Designing a minibinder for nucleoid-associated protein FFWV33_13165

The target is nucleoid-associated protein FFWV33_13165 from Flavobacterium.

Target sequence: MDLMGMMGKLKETQNKIEETKKRLDTVLVDEQSTDGLFKVTMTANRKVTAVTIADELLEDKEQLEDYIIMVLNKAIEKATKVNEAELDAVAKMDMPMIPGMDNLFK

Starting binder, a 78-residue minibinder and the first template: NSESRYLAIYRRRLIALLYLIYREMPPEFRSPDFNAAFDSALSLLNSPDFDSEKIDETFEIQDEMLEMIEEERRRRAQ

The predicted pose of the binder on its target:
Amino acid sequence: MDLMGMMGKLKETQNKIEETKKRLDTVLVDEQSTDGLFKVTMTANRKVTAVTIADELLEDKEQLEDYIIMVLNKAIEKATKVNEAELDAVAKMDMPMIPGMDNLFK
Amino acid sequence: NSESRYLAIYRRRLIALLYLIYREMPPEFRSPDFNAAFDSALSLLNSPDFDSEKIDETFEIQDEMLEMIEEERRRRAQ
């Protein structure tokens, strides 16, 4: 087995992962409350880019706080699933198995 | 709370590669510099703050180890 060849493939895959991390800054996810009164947009790197609050929610501070918590957590979960799926796909699809690896960890 | 899944894949793969490189140098030719490089790479790979920078540092060390192996092979062929 050519060790330099295996290392070259790992380096190539690492470059693709770094490119994917940058691309994920442009991938958006949206979430909202069931009634649509609170909406959030964030990147797949979990950077919030927009929040929309219906005027009715401004009347009850405690209710607004509950809406924020609920919708932000949903959005974070959705963005995390997208992020992990994209990075896992690159790592699994392009990274070669290293022959004899199981014997090294006996 | 847990490291990213791709970092876990890399840690495992780079540790396996490190041991393959180490075993490629016959024990009687493993200089102090070669053994220090092995220890440094293993320390990076076992670091609790393992990240993409440490992946790149590990690549550099493994490149150096491969160069040492090639140099030793040339010396023995002469």
């Amino acid at each position: 087995m050519d060790l330099m060849g295996m290392m070259g493939k790992l380096k190539e895959t690492q470059n693709k992962i770094e490119e994917t991390k940058k691309r994920l800054d442009t991938v958006l996810v949206d979430e909202q409350s069931t009634d649509g009164l609170f909406k959030v947009t964030m990147t797949a790197n979990r950077k919030v880019t927009a929040v929309t609050i219906a005027d009715e929610l401004l009347e009850d501070k405690e209710q607004l706080e509950d809406y924020i918590i609920m919708v932000l957590n949903k959005a974070i979960e959705k963005a995390t699933k997208v992020n992990e799926a994209e990075l896992d796909a690159v790592a699994k699809m392009d990274m070669p198995m290293i022959p004899g690896m199981d014997n090294l960890f006996k | 709370n847990s490291e990213s899944r791709y970092l876990a894949i890399y840690r495992r793969r780079l540790i396996a590669l490190l041991y393959l490189i180490y075993r490629e140098m016959p024990p009687e030719f493993r200089s102090p510099d070669f053994n220090a490089a092995f220890d440094s790479a293993l320390s990076l790979l076992n670091s609790p703050d393992f990240d993409s920078e440490k992946i790149d540092e590990t690549f550099e060390i493994q490149d150096e180890m491969l160069e040492m192996i090639e140099e030793e092979r040339r010396r023995r062929a002469q």

Every structure and binding effect described here is a computational prediction, not a measurement.

1. Problem: How does I55L/F59G, in binder helix 3, compare with the template? Solution: It is a poorer predicted binder. L55 touches target Q14 as I55 does, but where the F59 ring lies against target M7, L10 and K11, glycine only grazes M7. Losing that hydrophobic cover is the likelier cause, though the substitutions are not tested separately.

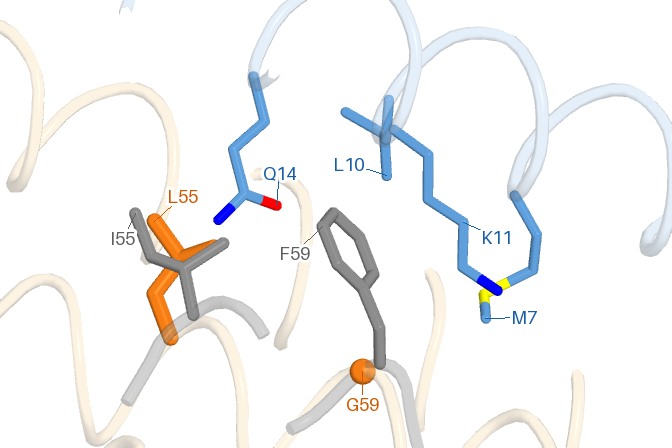
I55L/F59G near target M7, L10, K11 and Q14, with old side chains gray, new ones orange and target residues blue. Each close-up shows one of several predicted models, with close polar atoms joined by dashes; the text goes by what most predictions agree on, which may be fewer bonds.

2. Problem: What does Y6F/A16E do in binder helix 1? Solution: The mutant is a poorer predicted binder. Y6 contacts target I17, K21 and L87 and hydrogen-bonds to K21, whereas F6, lacking the hydroxyl, rests against target A91 instead. E16 loses alanine's contact with target I98 and puts a charge beside nonpolar target M101 and F105. Either change could be costly.

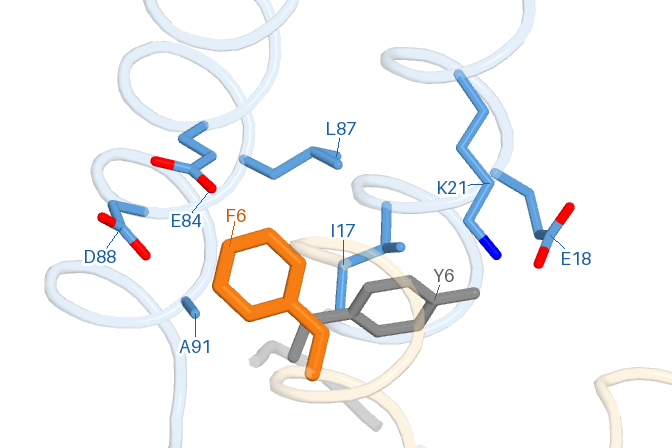
Y6F with target I17, K21, L87 and A91.

3. Problem: How does R13Y/I55M fare, changing binder helices 1 and 3? Solution: A poorer predicted binder results. Y13 keeps arginine's contacts with target M95, I98 and M101, reaches target L10 and adds a hydrogen bond to the backbone of target M97. M55 still meets target Q14. Binder Y19 and L20 lose target L104, however, so the local gains may come at a cost elsewhere.

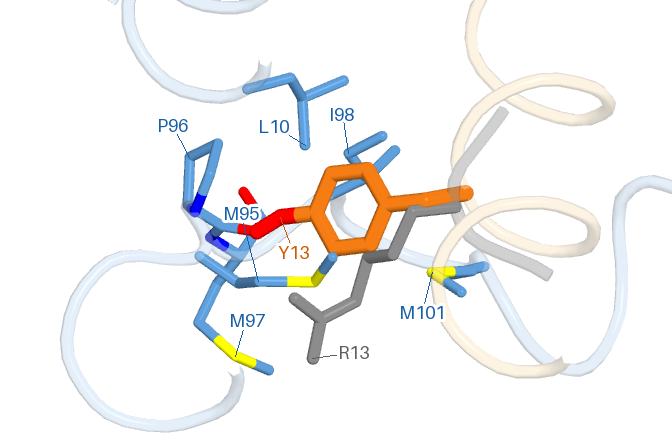
R13Y with target L10 and the loop residues M95, P96, M97, I98 and M101.

4. Problem: What follows from F59M alone, in binder helix 3? Solution: The mutant is about as good a predicted binder as the template, which stays. Methionine covers target M7, L10 and K11 just as phenylalanine does, suggesting that this position needs hydrophobic bulk but not necessarily a ring.

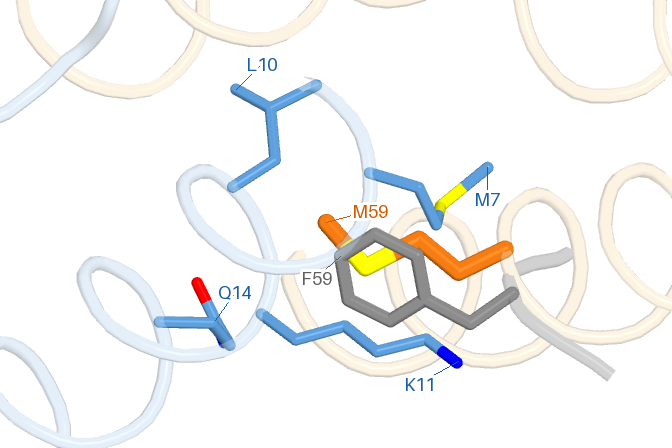
F59M with target M7, L10, K11 and Q14.

5. Problem: What is the effect of Y6L/I21R in binder helix 1? Solution: This is a far poorer predicted binder, with no reliable placement on the target. Leucine cannot reproduce Y6's hydrogen bond to target K21, and arginine brings a charge where binder I21 brushes nonpolar target L3. Both are plausible liabilities, but there are no dependable new contacts to inspect.

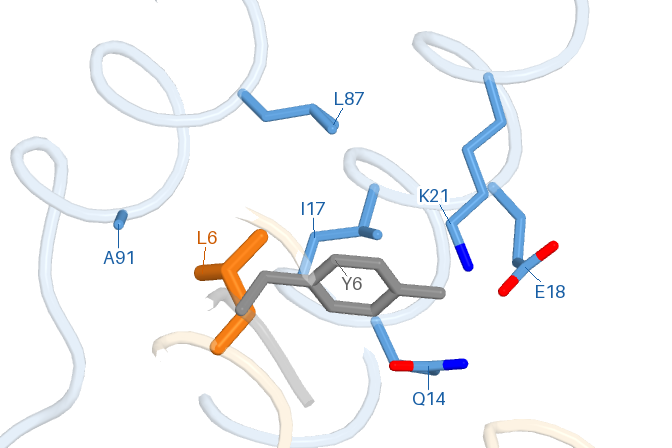
Y6L with target I17, K21 and L87.

6. Problem: How does Y19F, in binder helix 1, compare? Solution: It is neither a better nor a poorer predicted binder, and the template is kept. Y19 touches target L104, while F19 finds no lasting partner. Binder L20 also loses that leucine, and binder I21 gains target L3. The contact at position 19 appears dispensable.

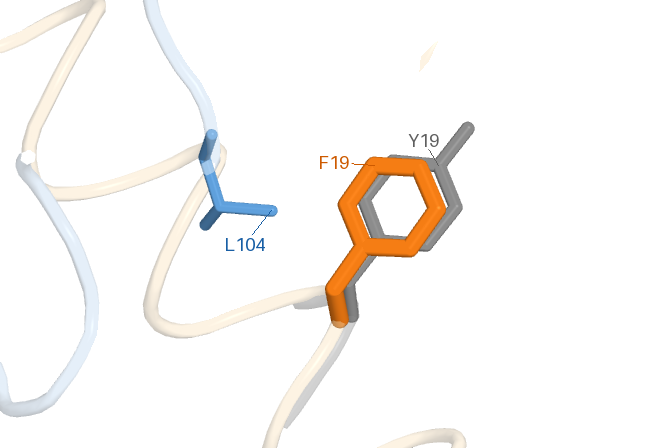
Y19F with target L104.

7. Problem: What happens with L17W/F59Q, in binder helices 1 and 3? Solution: The mutant is a much poorer predicted binder and cannot be positioned with confidence. In the template, L17 meets target M6 and M7, and F59 covers the same helical patch. Tryptophan may crowd this patch and glutamine may be too polar for it, but their effects cannot be separated.

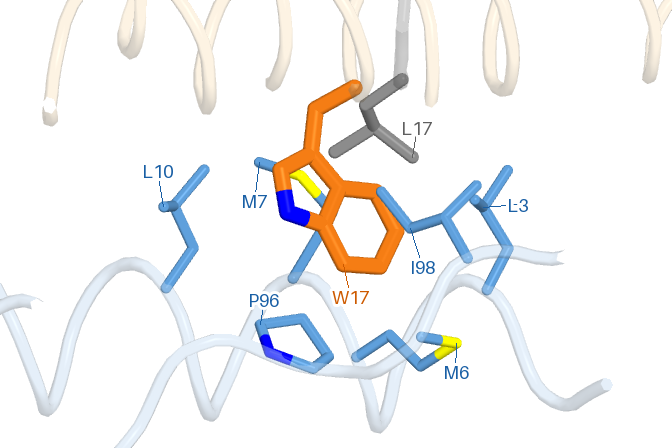
L17W with target L3, M6, M7 and L10.

8. Problem: How does R23W/D63N, in binder helices 1 and 3, perform? Solution: The pair makes a poorer predicted binder. W23 touches target L104 as arginine does, gaining no new partner. Neutral N63 gives up the aspartate's salt bridge to target K11 and lies against target M7, which binder Q62 no longer reaches. The lost charge pair is a plausible cause.

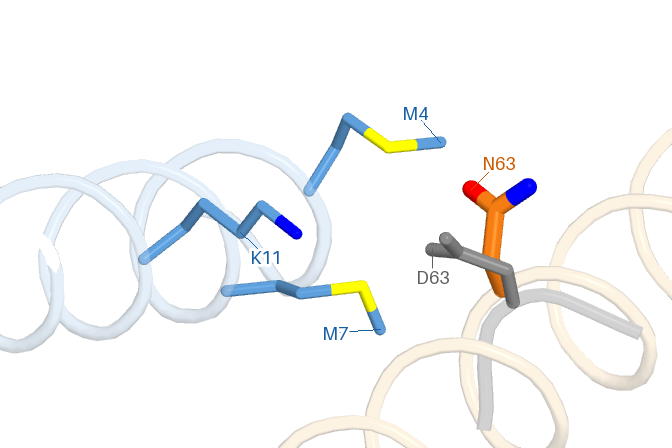
D63N with target M4, M7 and K11.

9. Problem: What does R5E do in binder helix 1? Solution: It gives a better predicted binder and becomes the template. R5 forms a salt bridge with target D88, while E5 forms one with target K92, despite sitting near D88's like charge. Binder Y6 also gains a backbone hydrogen bond with D88, and binder L20 trades target L104 for P99. The benefit may come from this small repositioning as much as from the new charge pair.

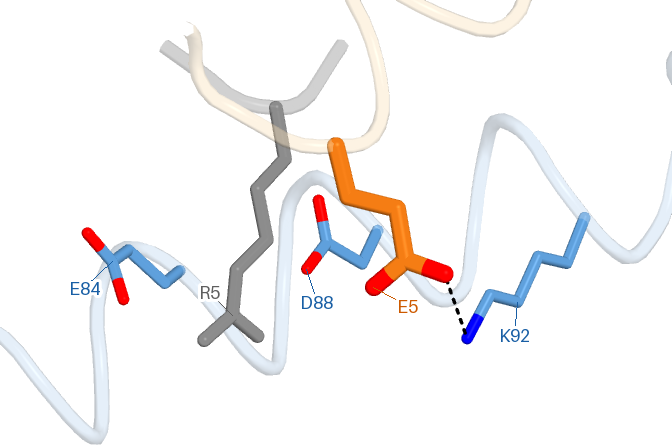
R5E with target E84, D88 and K92.

10. Problem: How does Y10M/R13A, in binder helix 1, compare with the R5E template? Solution: The mutant is a better predicted binder, and both substitutions are carried forward. Y10 hydrogen-bonds to the target backbone and touches target L10, T13, Q14 and M95; methionine keeps only M95. A13 retains target L10 and M101 but loses arginine's hydrogen bond to the backbone of target P96. Meanwhile, binder L17 gains target L10 and binder S52 hydrogen-bonds to target Q14. Smaller side chains may let the helices settle more comfortably, though neither substitution can take the credit alone.

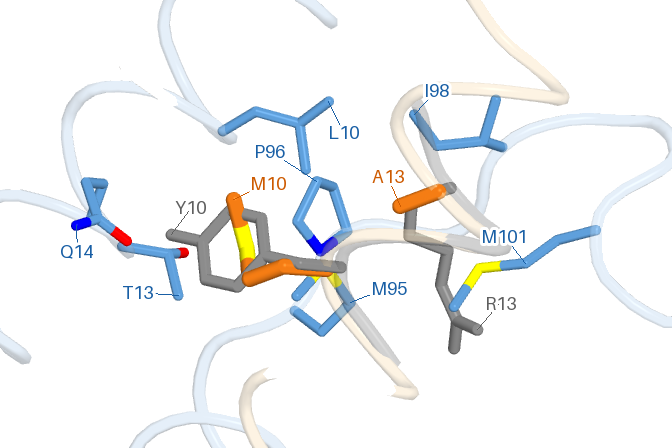
Y10M/R13A with target L10, T13, Q14, M95, P96 and M101.

11. Problem: What comes of Y6H/S52D, in binder helices 1 and 3? Solution: A better predicted binder emerges and takes over as the template. H6 keeps tyrosine's contacts with target I17 and L87 and the backbone hydrogen bond with target D88, but lets go of target K21. D52 keeps serine's hydrogen bond to target Q14 and turns its link to K21 into a salt bridge, although it sits near the like charge of target E18. The substitutions may be complementary, with aspartate holding the lysine that histidine releases.

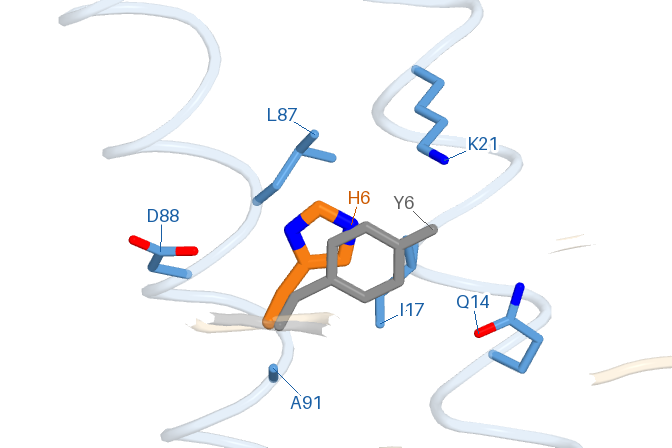
Y6H with target I17, K21, L87 and D88.

12. Problem: How does E5R/R12E fare in binder helix 1? Solution: As a predicted binder it is roughly level with the template, which is retained. R5 loses the salt bridge to target K92 and now faces it as a like charge. E12 trades target M101 for L104 and lies near acidic target D102. The contacts do not explain why this costs so little, and they caution against treating E5's salt bridge as essential.

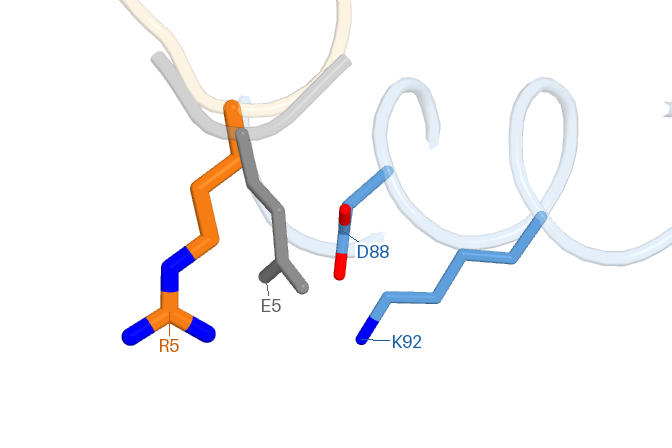
E5R with target D88 and K92.

13. Problem: What is the effect of Q62E in binder helix 3? Solution: It is a far poorer predicted binder, for which no trustworthy bound arrangement is found. Q62 lies against target M7. Glutamate is nearly the same shape, so the likely problem is a negative charge held against a nonpolar surface, where it would shed water without compensation.

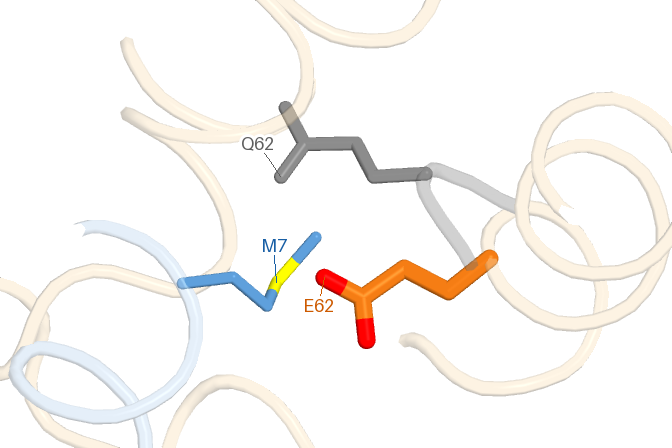
Q62E laid onto the template's pose, beside target M7.

14. Problem: What does A8Q do in binder helix 1? Solution: The mutant is an essentially equal predicted binder and is not adopted. Neither alanine nor glutamine makes a persistent target contact, although binder R12 picks up target L104. Position 8 seems to lie outside the interface.

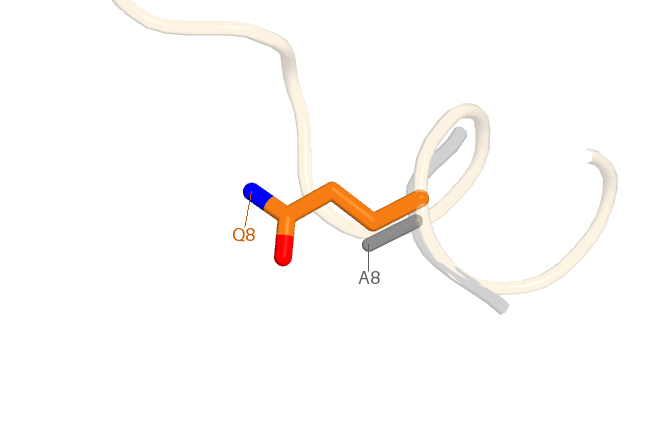
A8Q, with no target residue close enough to be drawn.

15. Problem: How does L20F/E24D, in binder helix 1, compare? Solution: This mutant is a poorer predicted binder. L20 fits among target L3, M6 and P99, whereas F20 loses M6. D24 still touches target L3, as glutamate does. The rigid ring may fit less well than leucine, though the shorter acid could also contribute.

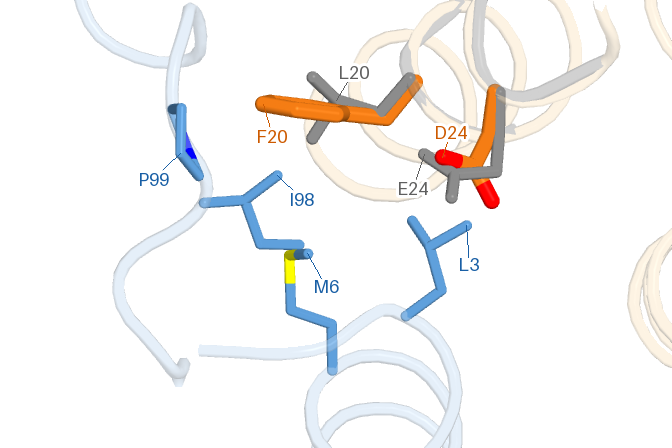
L20F/E24D with target L3, M6, I98 and P99.

16. Problem: What follows from A13Y in binder helix 1? Solution: The result is a poorer predicted binder. Tyrosine adds target P96 and I98 to alanine's contacts with target L10, M95 and M101, but binder I9 and M10 both lose M95, and binder I15 loses target L104. The ring appears to displace its neighbours' contacts. This agrees with mutant 3, and here the tyrosine is the only change.

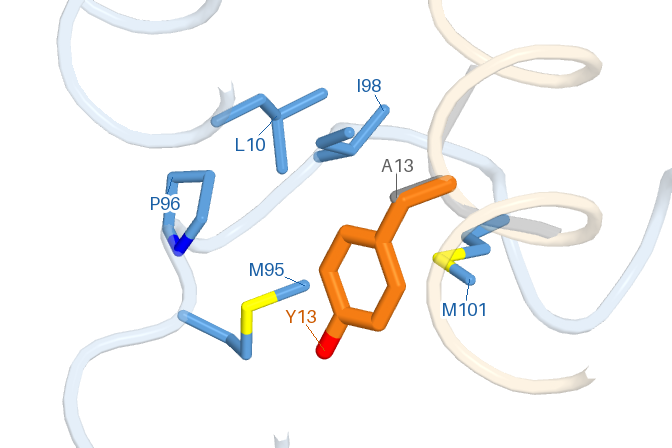
A13Y with target L10, M95, P96, I98 and M101.

17. Problem: How does F59G/D63L perform in binder helix 3? Solution: It is a poorer predicted binder. F59 spans target M7, L10, K11 and Q14, while glycine scarcely reaches M7. L63 gains target M4 and M7 but forfeits the salt bridge to target K11. The new hydrophobic contacts apparently cannot offset losses like those in mutants 1 and 8.

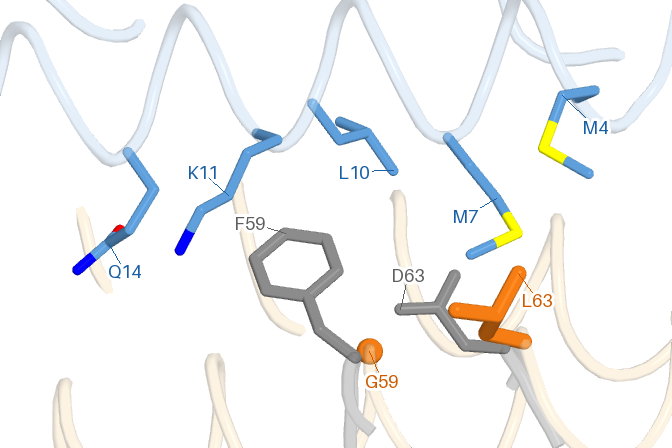
F59G/D63L with target M4, M7, L10, K11 and Q14.

The best design overall is mutant 11, which carries R5E/Y6H/Y10M/R13A/S52D. It is a far better predicted binder than the starting design, and its interface is modelled with confidence.

Final sequence: NSESEHLAIMRRALIALLYLIYREMPPEFRSPDFNAAFDSALSLLNSPDFDDEKIDETFEIQDEMLEMIEEERRRRAQ

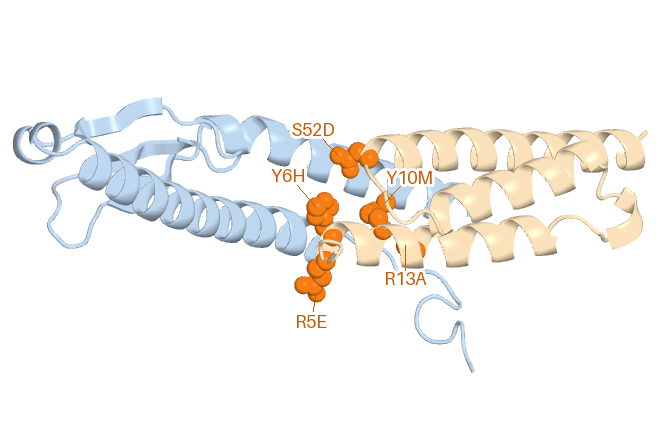
The final complex, with the target pale blue, the binder pale orange and the side chains that differ from the start as orange spheres.

The predictions favor a binder that covers the target's nonpolar helical patch at L3, M4, M6, M7 and L10 and its loop from M95 to M101. Binder I9, L17, L20, F59 and L66 supply much of this cover. Position 59 appears to need a sizeable hydrophobic side chain, either phenylalanine or methionine, and position 62 should stay uncharged. Alanine at 13, introduced with methionine at 10, suits the loop better than tyrosine, despite touching less of it.

Around this core, the predictions favor acidic binder residues facing target lysines: D63 with K11, D52 with K21 and, less critically, E5 with K92. At binder position 6, the better designs have a ring capable of hydrogen bonding, with histidine accompanying D52. Binder positions 8 and 19 tolerate the changes tried.

The clearest things to avoid are glutamate at binder position 62 and tyrosine at 13. Evidence from paired substitutions also argues against glycine or glutamine at 59, removing the charge at 63, purely nonpolar residues at 6, larger rings at 17 or 20, and new charges at 16 or 21.